# Fitting a minibinder to a flavodoxin-like domain

How can a small protein cover oily side chains while accommodating the polar and charged groups beside them? That is the problem posed by this site on a flavodoxin-like domain-containing protein from the Terrabacteria group, here paired with a helical minibinder of 74 residues. All structures and binding effects below are computed, not measured.

Target sequence: MDRKILVAYASWTGSTGEVAEAIGQALHNGITQVDVLPARAVTDISPYRAVVLGTPVHAGRIHADVLAFLKVHHKALSKVPVAYFVVCLTMKDDTEANRRRATAYLNPLYRKAPQVQPVSVGLFAGALRYTQQVSFPLRLVLKAMKSMEGDYRNWDTIRAWATSIRPALLGS

Starting binder: EEELSEEEEEERERQAEEAYLLMSDIFEMTRSEPVEKRLRSIRKMLAVIARAKKEGYKMSRRMRRLAARMRAAL

Predicted starting complex, target first:
């Protein structure tokens, strides 16, 4: 029986979760079973033949749930194909310098799980939109910074990456 | 009033962390803006921090450092 692909993600504001859903749909491609789940919700990765793990980056930091996911599952992850993706405002401008900065955000993942070597890393722009949540200090920031809201995600690039890594995730 | 401070305190801490992360992202993003727009954005963020402090929000060490970096960029 073919096992399925897991797309596990963390998200502070939802934008990384939407990227994870788009990746899952591209990997499914009408035939492959793909689960798209918050990393916190995943207790057992044995049903999965491959794992895509995604994190947002804010203030130069990746989400703690992704580090916790690696701490729990690193041994099993070392035995299947793994890909990482990053969603960050640094990639709003896709330059060589910004790709280096975005790649460096993953260093804590490599330190946490050095035996997990990803077959690919996706570097994607995020969105600056927090209009769905109303919280006191965040509301003040959103009100003051309304003109800076924007969605910088390139959905064609995200889907193309997912399609391009599919052979490595399903291979041999 | 003095009710439900434990759960409200946890929520306030979560909101303060989100505000810090958001401001840090915005400050980083201002590097690509024209100078006059960058200065306006920095002044707005500093005003939000001052308002939050006046309303009793505790400023974390990270938030105070961020405010200092923003002032230095003016």
């Amino acid at each position: 029986m073919d096992r399925k692909i897991l797309v596990a993600y963390a998200s502070w504001t939802g934008s990384t979760g939407e990227v994870a859903e788009a990746i899952g749909q591209a990997l499914h491609n009408g035939i492959t079973q793909v689960d798209v789940l918050p990393a916190r919700a995943v207790t057992d990765i044995s049903p999965y033949r491959a794992v895509v793990l995604g994190t947002p980056v804010h203030a130069g930091r990746i989400h703690a749930d992704v580090l916790a996911f690696l701490k729990v599952h690193h041994k099993a992850l070392s035995k299947v194909p793994v890909a990482y993706f990053v969603v960050c405002l640094t990639m709003k401008d896709d330059t060589e310098a910004n790709r280096r900065r975005a790649t460096a955000y993953l260093n804590p993942l490599y330190r946490k799980a050095p035996q997990v070597q990803p077959v690919s890393v996706g570097l994607f722009a995020g969105a600056l939109r927090y209009t769905q949540q109303v919280s006191f200090p965040l509301r003040l920031v959103l009100k003051a910074m309304k003109s800076m809201e924007g969605d910088y995600r390139n959905w064609d690039t995200i889907r193309a990456w997912a399609t391009s890594i599919r052979p490595a995730l399903l291979g041999s | 009033e003095e009710e439900l401070s434990e759960e409200e305190e946890e929520e306030r801490e979560r909101q303060a962390e989100e505000a810090y992360l958001l401001m840090s992202d915005i400050f980083e993003m201002t590097r690509s803006e024209p100078v006059e727009k960058r200065l306006r954005s920095i002044r707005k963020m500093l005003a939000v921090i001052a308002r939050a402090k006046k309303e009793g929000y505790k400023m974390s060490r990270r938030m105070r450092r961020l405010a200092a970096r923003m002032r230095a960029a003016l």

Each candidate makes substitutions in the parent, the best binder so far. They carry forward only if the candidate becomes the new parent.

## Candidate 1: A52L and E55A

Assume A52L and E55A are introduced. Is binding predicted to drop?

Result: No, it is predicted to rise sharply. On binder helix 2, Ala52 has no steady partner, whereas leucine reaches target Phe136, Pro137 and Leu140. Ala55 only grazes the Phe136 ring that glutamate rested against. Better hydrophobic coverage probably helps, though neither substitution is tested alone. This becomes the parent.

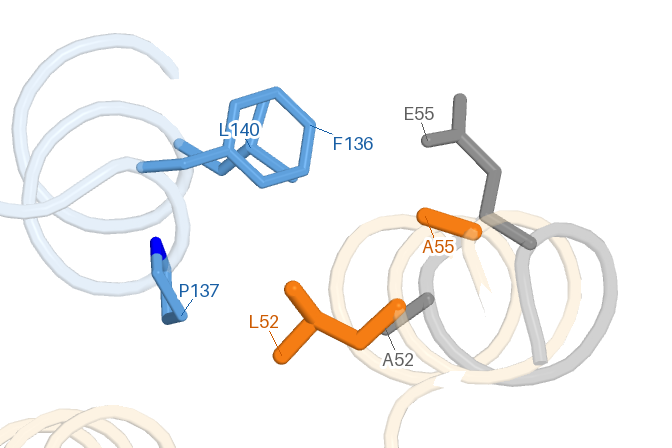
A52L and E55A beside target Phe136, Pro137 and Leu140, with old side chains gray, new ones orange and target residues blue. Only one of the repeated predictions is pictured each time, with dashes for its possible hydrogen bonds; some don't hold up in repeat predictions, and the text doesn't count them.

## Candidate 2: Q15L, V48F and R51L

Do Q15L, V48F and R51L make a better or a worse binder?

Result: A far worse one, by prediction. The parent's Gln15 meets target Ser135 and Pro137, Val48 meets Leu140 and Val141, and Arg51 meets Leu140. Phenylalanine may be too bulky, but the candidate cannot be placed reliably, so its contacts offer no explanation.

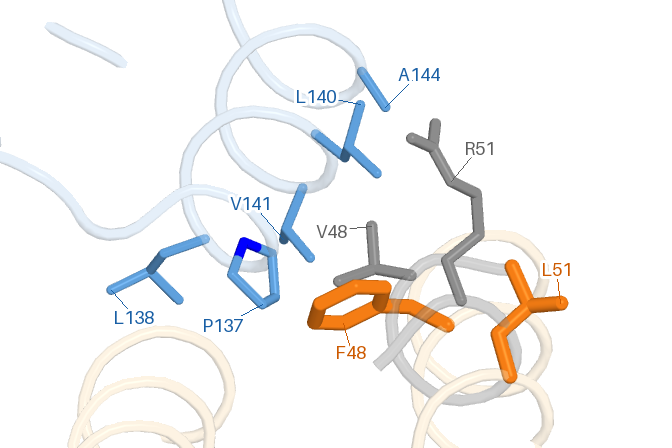
V48F and R51L near target Leu140 and Val141.

## Candidate 3: M29I, V48W and R51V

Is the variant with M29I, V48W and R51V the better binder?

Result: No, it is predicted to be much worse. Binder position 48 trades target Leu140 for Met145, and Val51 also lets go of Leu140. Ile29 keeps target Leu89 but exchanges Lys92 and Met148 for Leu128 and Tyr152. A large ring at 48 may again disturb the fit.

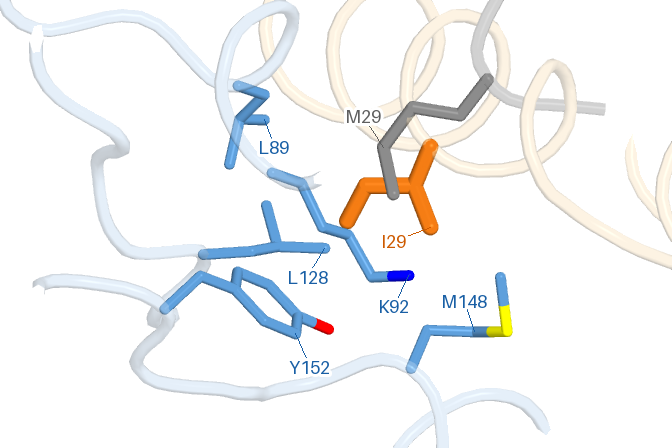
M29I among target Leu89, Lys92, Leu128, Met148 and Tyr152.

## Candidate 4: A19L and D25S

Would A19L with D25S mature affinity?

Result: No, predicted affinity erodes. On binder helix 1, Asp25 hydrogen-bonds to target His58 and the backbone of Ala59; the shorter serine makes neither bond. Leu19 keeps target Pro137 and adds Leu138, apparently without making up the loss.

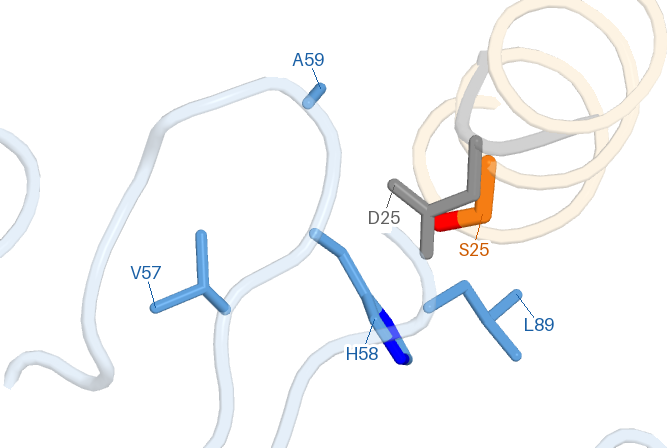
D25S beside target His58, Ala59 and Leu89.

## Candidate 5: A19L, R51Q and Y57E

Would the variant with A19L, R51Q and Y57E bind better or worse than the parent?

Result: Neither; predicted binding is about the same, and the parent stays. Leu19 again adds target Leu138, Gln51 keeps Leu140, and Glu57, in a binder loop, keeps Pro137 but loses Phe136. Since A19L is tolerated here, D25S is the likelier cause of the previous decline.

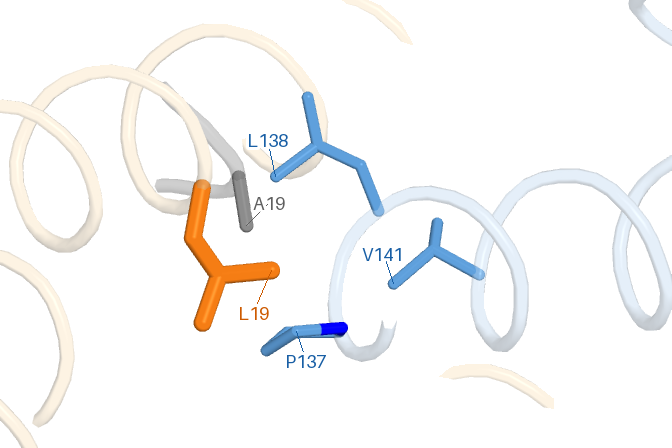
A19L near target Pro137, Leu138 and Val141.

## Candidate 6: L22K, E28G and E33Y

In brief, what do L22K, E28G and E33Y do to binding?

Result: A steep predicted decline. Leu22 of helix 1 nestles among target Leu128, Leu138, Val141 and Leu142. Lysine loses Leu142 and brings charge into oily surroundings, a likely penalty. Gly28 may also loosen the binder helix, while Tyr33 gains contact with target Met148.

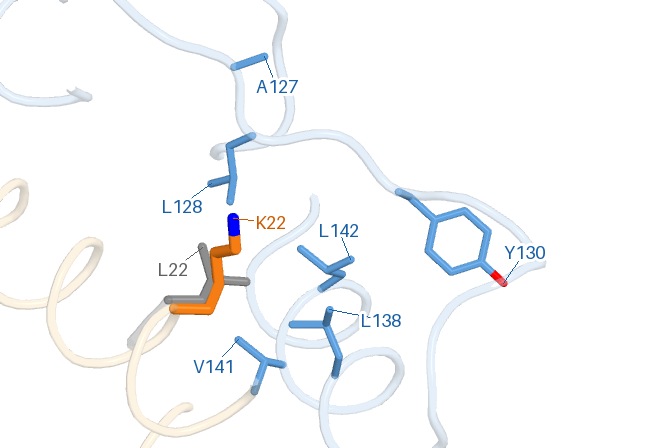
L22K among target Leu128, Leu138, Val141 and Leu142.

## Candidate 7: A19S, D25N and E33P

Suppose A19S, D25N and E33P are made. Is binding expected to fall?

Result: Yes, a large fall is predicted. Asn25 still touches target His58 but loses aspartate's hydrogen bonds, suggesting that a neutral amide cannot replace the carboxylate. Ser19 keeps target Pro137, and Pro33 has no steady partner; either could add to the cost.

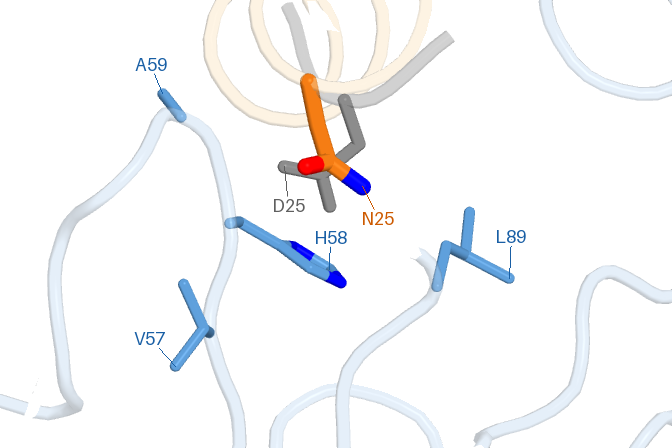
D25N beside target His58, Ala59 and Leu89.

## Candidate 8: D25L, E28K and M29I

Is the binder better or worse with D25L, E28K and M29I?

Result: Worse, as modelled. Leu25 rests against target Leu89, but its side chain cannot hydrogen-bond, which again points to a polar requirement. Ile29 keeps target Met148 while losing Leu89 and Lys92, and binder position 28 remains unengaged.

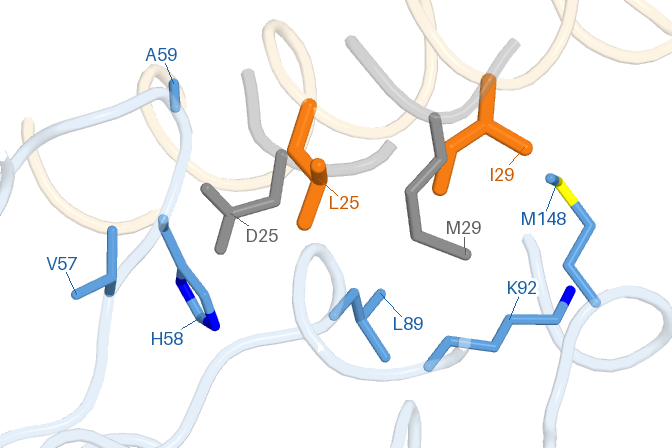
D25L and M29I near target His58, Ala59, Leu89, Lys92 and Met148.

## Candidate 9: K44I, L52W and R62Q

Are K44I, L52W and R62Q predicted to improve on the parent?

Result: No, predicted binding is far worse. Trp52 keeps target Pro137 but gives up Phe136 and Leu140, so the ring may be too large for leucine's place. Ile44 retains target Ala144 and Met145, and Gln62 removes a positive charge near target Arg61.

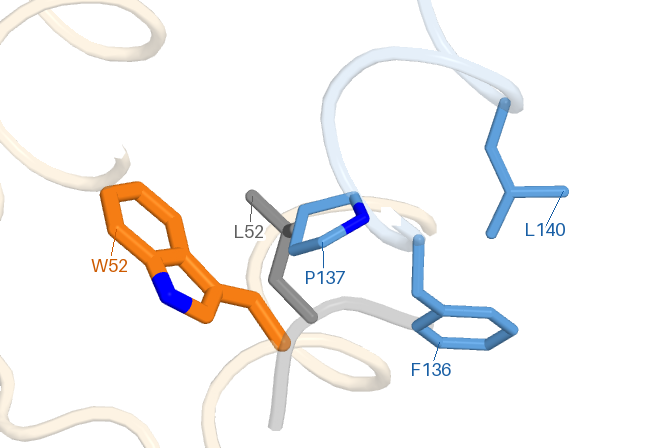
L52W beside target Phe136, Pro137 and Leu140.

## Candidate 10: Q15E, L21I and S32N

Would Q15E, L21I and S32N count as affinity-maturing?

Result: Yes, computed affinity improves. Where the binder's loop residue Ser32 only brushes target Asp93, the longer asparagine hydrogen-bonds to Asp93 and Asn98. Ile21 keeps target His58 and trades Trp12 for Ala59, while Glu15 retains glutamine's partners. The new bonds may help, but no substitution is isolated. All three enter the new parent.

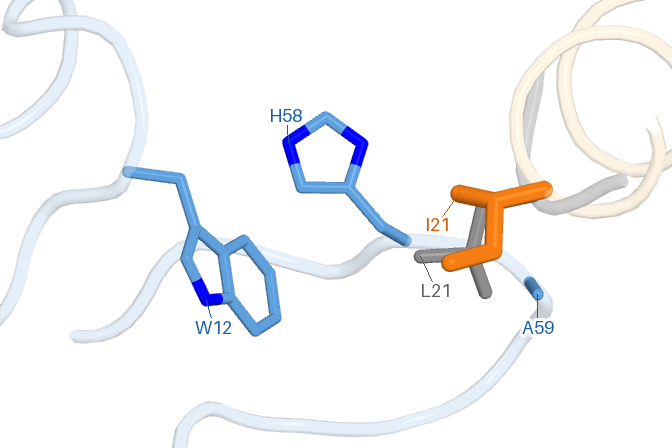
L21I near target Trp12, His58 and Ala59.

## Candidate 11: A19K, D25N and S41P

With A19K, D25N and S41P, is binding better or worse than the parent's?

Result: It is predicted to be far worse. No dependable bound arrangement emerges, so explanations are tentative. Lysine adds bulk and charge where Ala19 meets target Pro137, Asp25's carboxylate is gone, and proline may distort helix 2 where Ser41 skims target Met145.

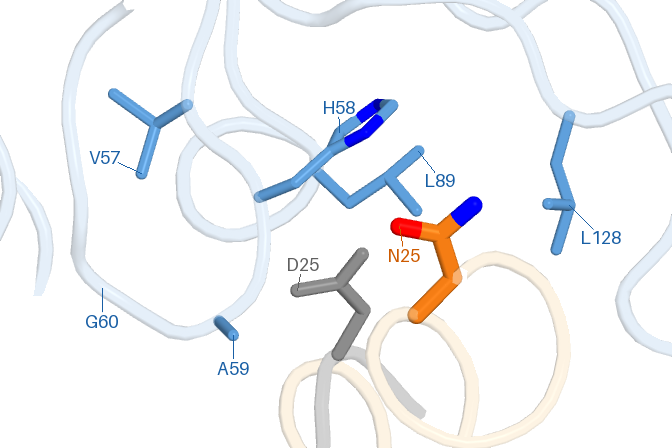
D25N with target His58, Ala59 and Gly60.

## Candidate 12: L22E, E28D and V48I

How would you sum up the effect of L22E, E28D and V48I?

Result: A large predicted decline. Glu22 hydrogen-bonds to target Tyr130 but loses Leu128, Val141 and Leu142; charge of either sign seems unsuitable here. The shorter Asp28 drops the salt bridge that this parent's Glu28 makes with target Arg101. Ile48 keeps valine's partners.

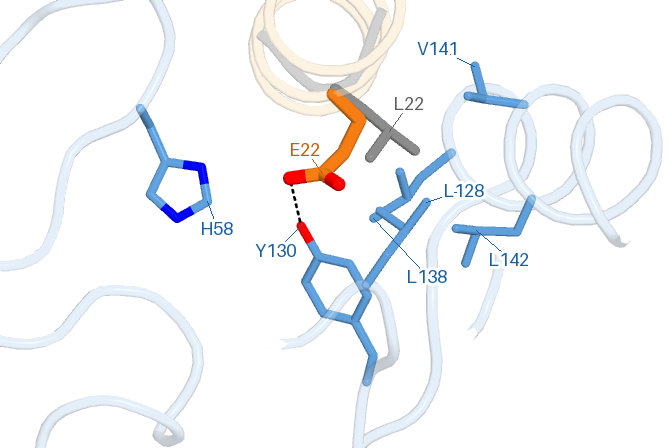
L22E among target Leu128, Tyr130, Leu138, Val141 and Leu142.

## Candidate 13: M29W, T30I and Y57I

Assume M29W, T30I and Y57I are introduced. Does predicted binding drop?

Result: Yes, it is predicted to drop. Trp29 loses target Tyr152 but gains Met148 and a hydrogen bond to Asp93. Ile30, like threonine, only grazes Met148. Ile57 loses tyrosine's hold on target Phe136 and Pro137, which may outweigh the gains.

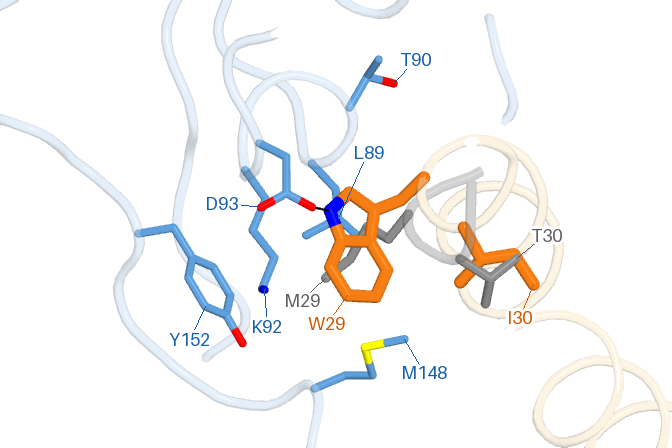
M29W and T30I near target Leu89, Lys92, Asp93, Met148 and Tyr152.

## Candidate 14: K37A, R62K and R65A

Do K37A, R62K and R65A yield a better or a worse binder?

Result: Neither; predicted binding is comparable, and the parent stays. Binder positions 37 and 65 lack steady target contacts before and after. On helix 3, Lys62 avoids arginine's close approach to target Arg61, with no evident benefit.

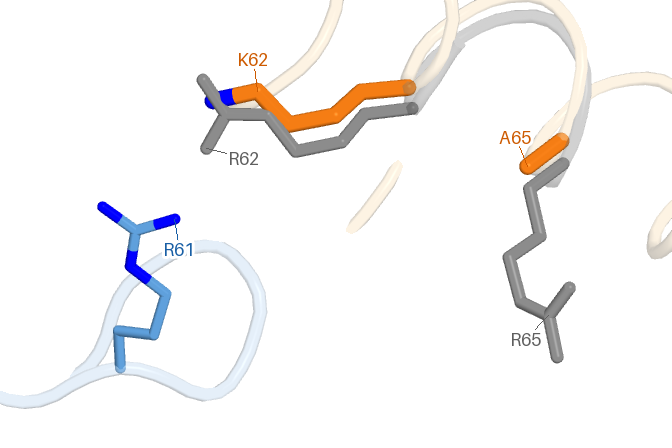
R62K and R65A with target Arg61.

## Candidate 15: T30I, E33D and R62K

Is the variant with T30I, E33D and R62K the better binder?

Result: Yes, it is predicted to be better, and it becomes the parent. Ile30 now settles against target Met148, which threonine scarcely reaches. This hydrophobic contact is a plausible but unproven cause, since Asp33 lies near the like charge of target Asp93, and Lys62 near that of target Arg61.

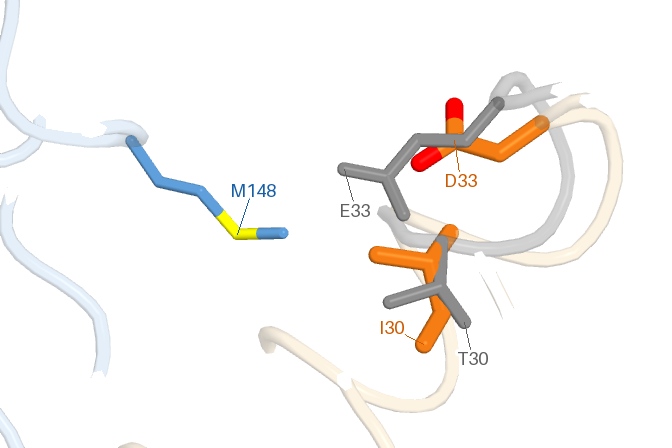
E33D and T30I with target Met148.

## Candidate 16: I30A and D33E

Would I30A with D33E be an affinity-maturing change?

Result: No, modelled affinity erodes. Ala30 loses target Met148, and the restored Glu33 only brushes target Lys92 and Met148. This supports a role for isoleucine's bulk, although two positions again change together.

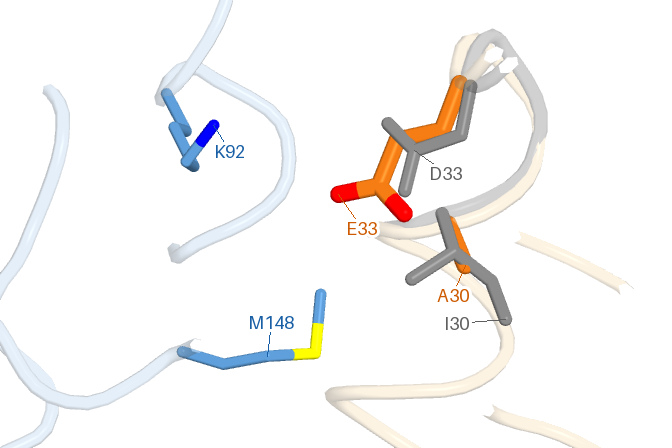
D33E and I30A near target Lys92 and Met148.

## Candidate 17: A19G, N32D and A55S

Would A19G, N32D and A55S leave binding better or worse than the parent's?

Result: Much worse, by prediction. Gly19 loses target Pro137 and may destabilize helix 1, while Ser55 loses a faint contact with target Phe136. Asn32 touches the target only lightly in this parent. Aspartate there forms a salt bridge with target Arg101, but binder Glu28 loses its own, so there may be no net gain.

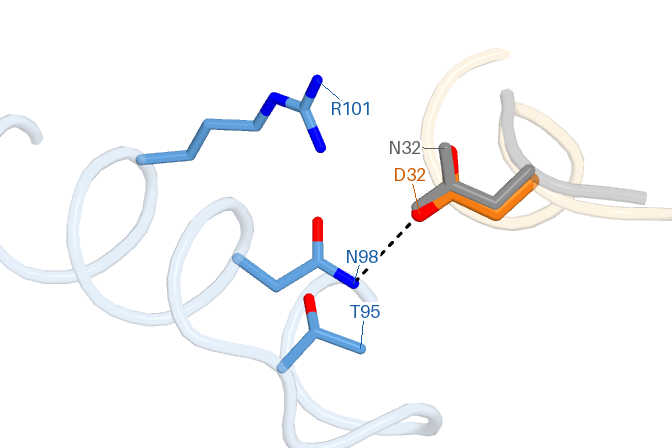
N32D near target Thr95, Asn98 and Arg101.

## Candidate 18: Y20R and S24K

What follows from Y20R and S24K?

Result: A sharp predicted decline. Both parent residues lie against target Ala59. Lys24 keeps that contact, Arg20 nearly loses it, and binder Asp25 no longer hydrogen-bonds to target His58. The long, positive side chains may disturb this polar site.

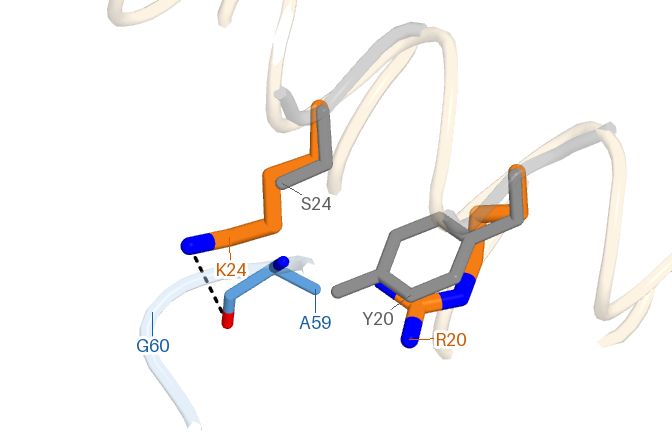
S24K and Y20R beside target Ala59 and Gly60.

## What this target wants from a binder

Candidate 15 is the best design overall. It carries Q15E, L21I, T30I, S32N, E33D, A52L, E55A and R62K, has a confidently modelled interface, and is predicted to bind far better than the start.

Final binder: EEELSEEEEEEREREAEEAYILMSDIFEMIRNDPVEKRLRSIRKMLAVIARLKKAGYKMSRKMRRLAARMRAAL

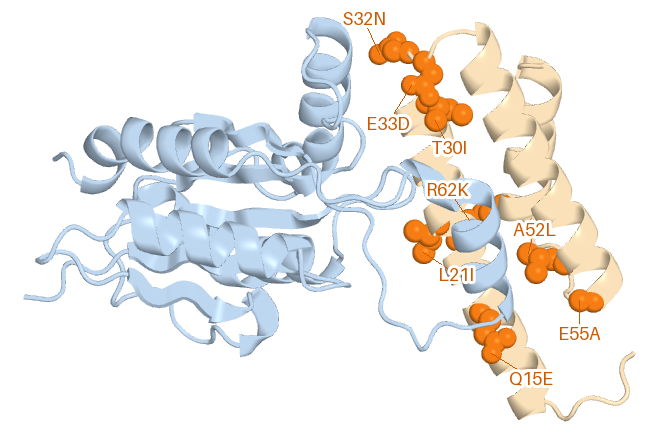
The final complex, with the target pale blue, the binder pale orange and side chains that differ from the start as orange spheres.

The predictions favor moderately sized hydrophobic side chains over the target's oily surface. Binder Leu22 sits among target Leu128, Tyr130, Leu138, Val141 and Leu142; Val48 meets Leu140 and Val141; Leu52 and the aromatic Tyr57 cover Phe136 and Pro137; and Ile26, Met29 and Ile30 gather around Met148.

For the polar part, they favor binder Asp25 bonding to target His58 and the Ala59 backbone, with binder Glu28 reaching target Arg101.

Because substitutions come in groups, the cautions are inferences too. The predictions argue against charge at binder position 22, replacing Asp25, large rings at 48 or 52, long positive side chains at 20 and 24 together, and glycine or proline within the contacting helices.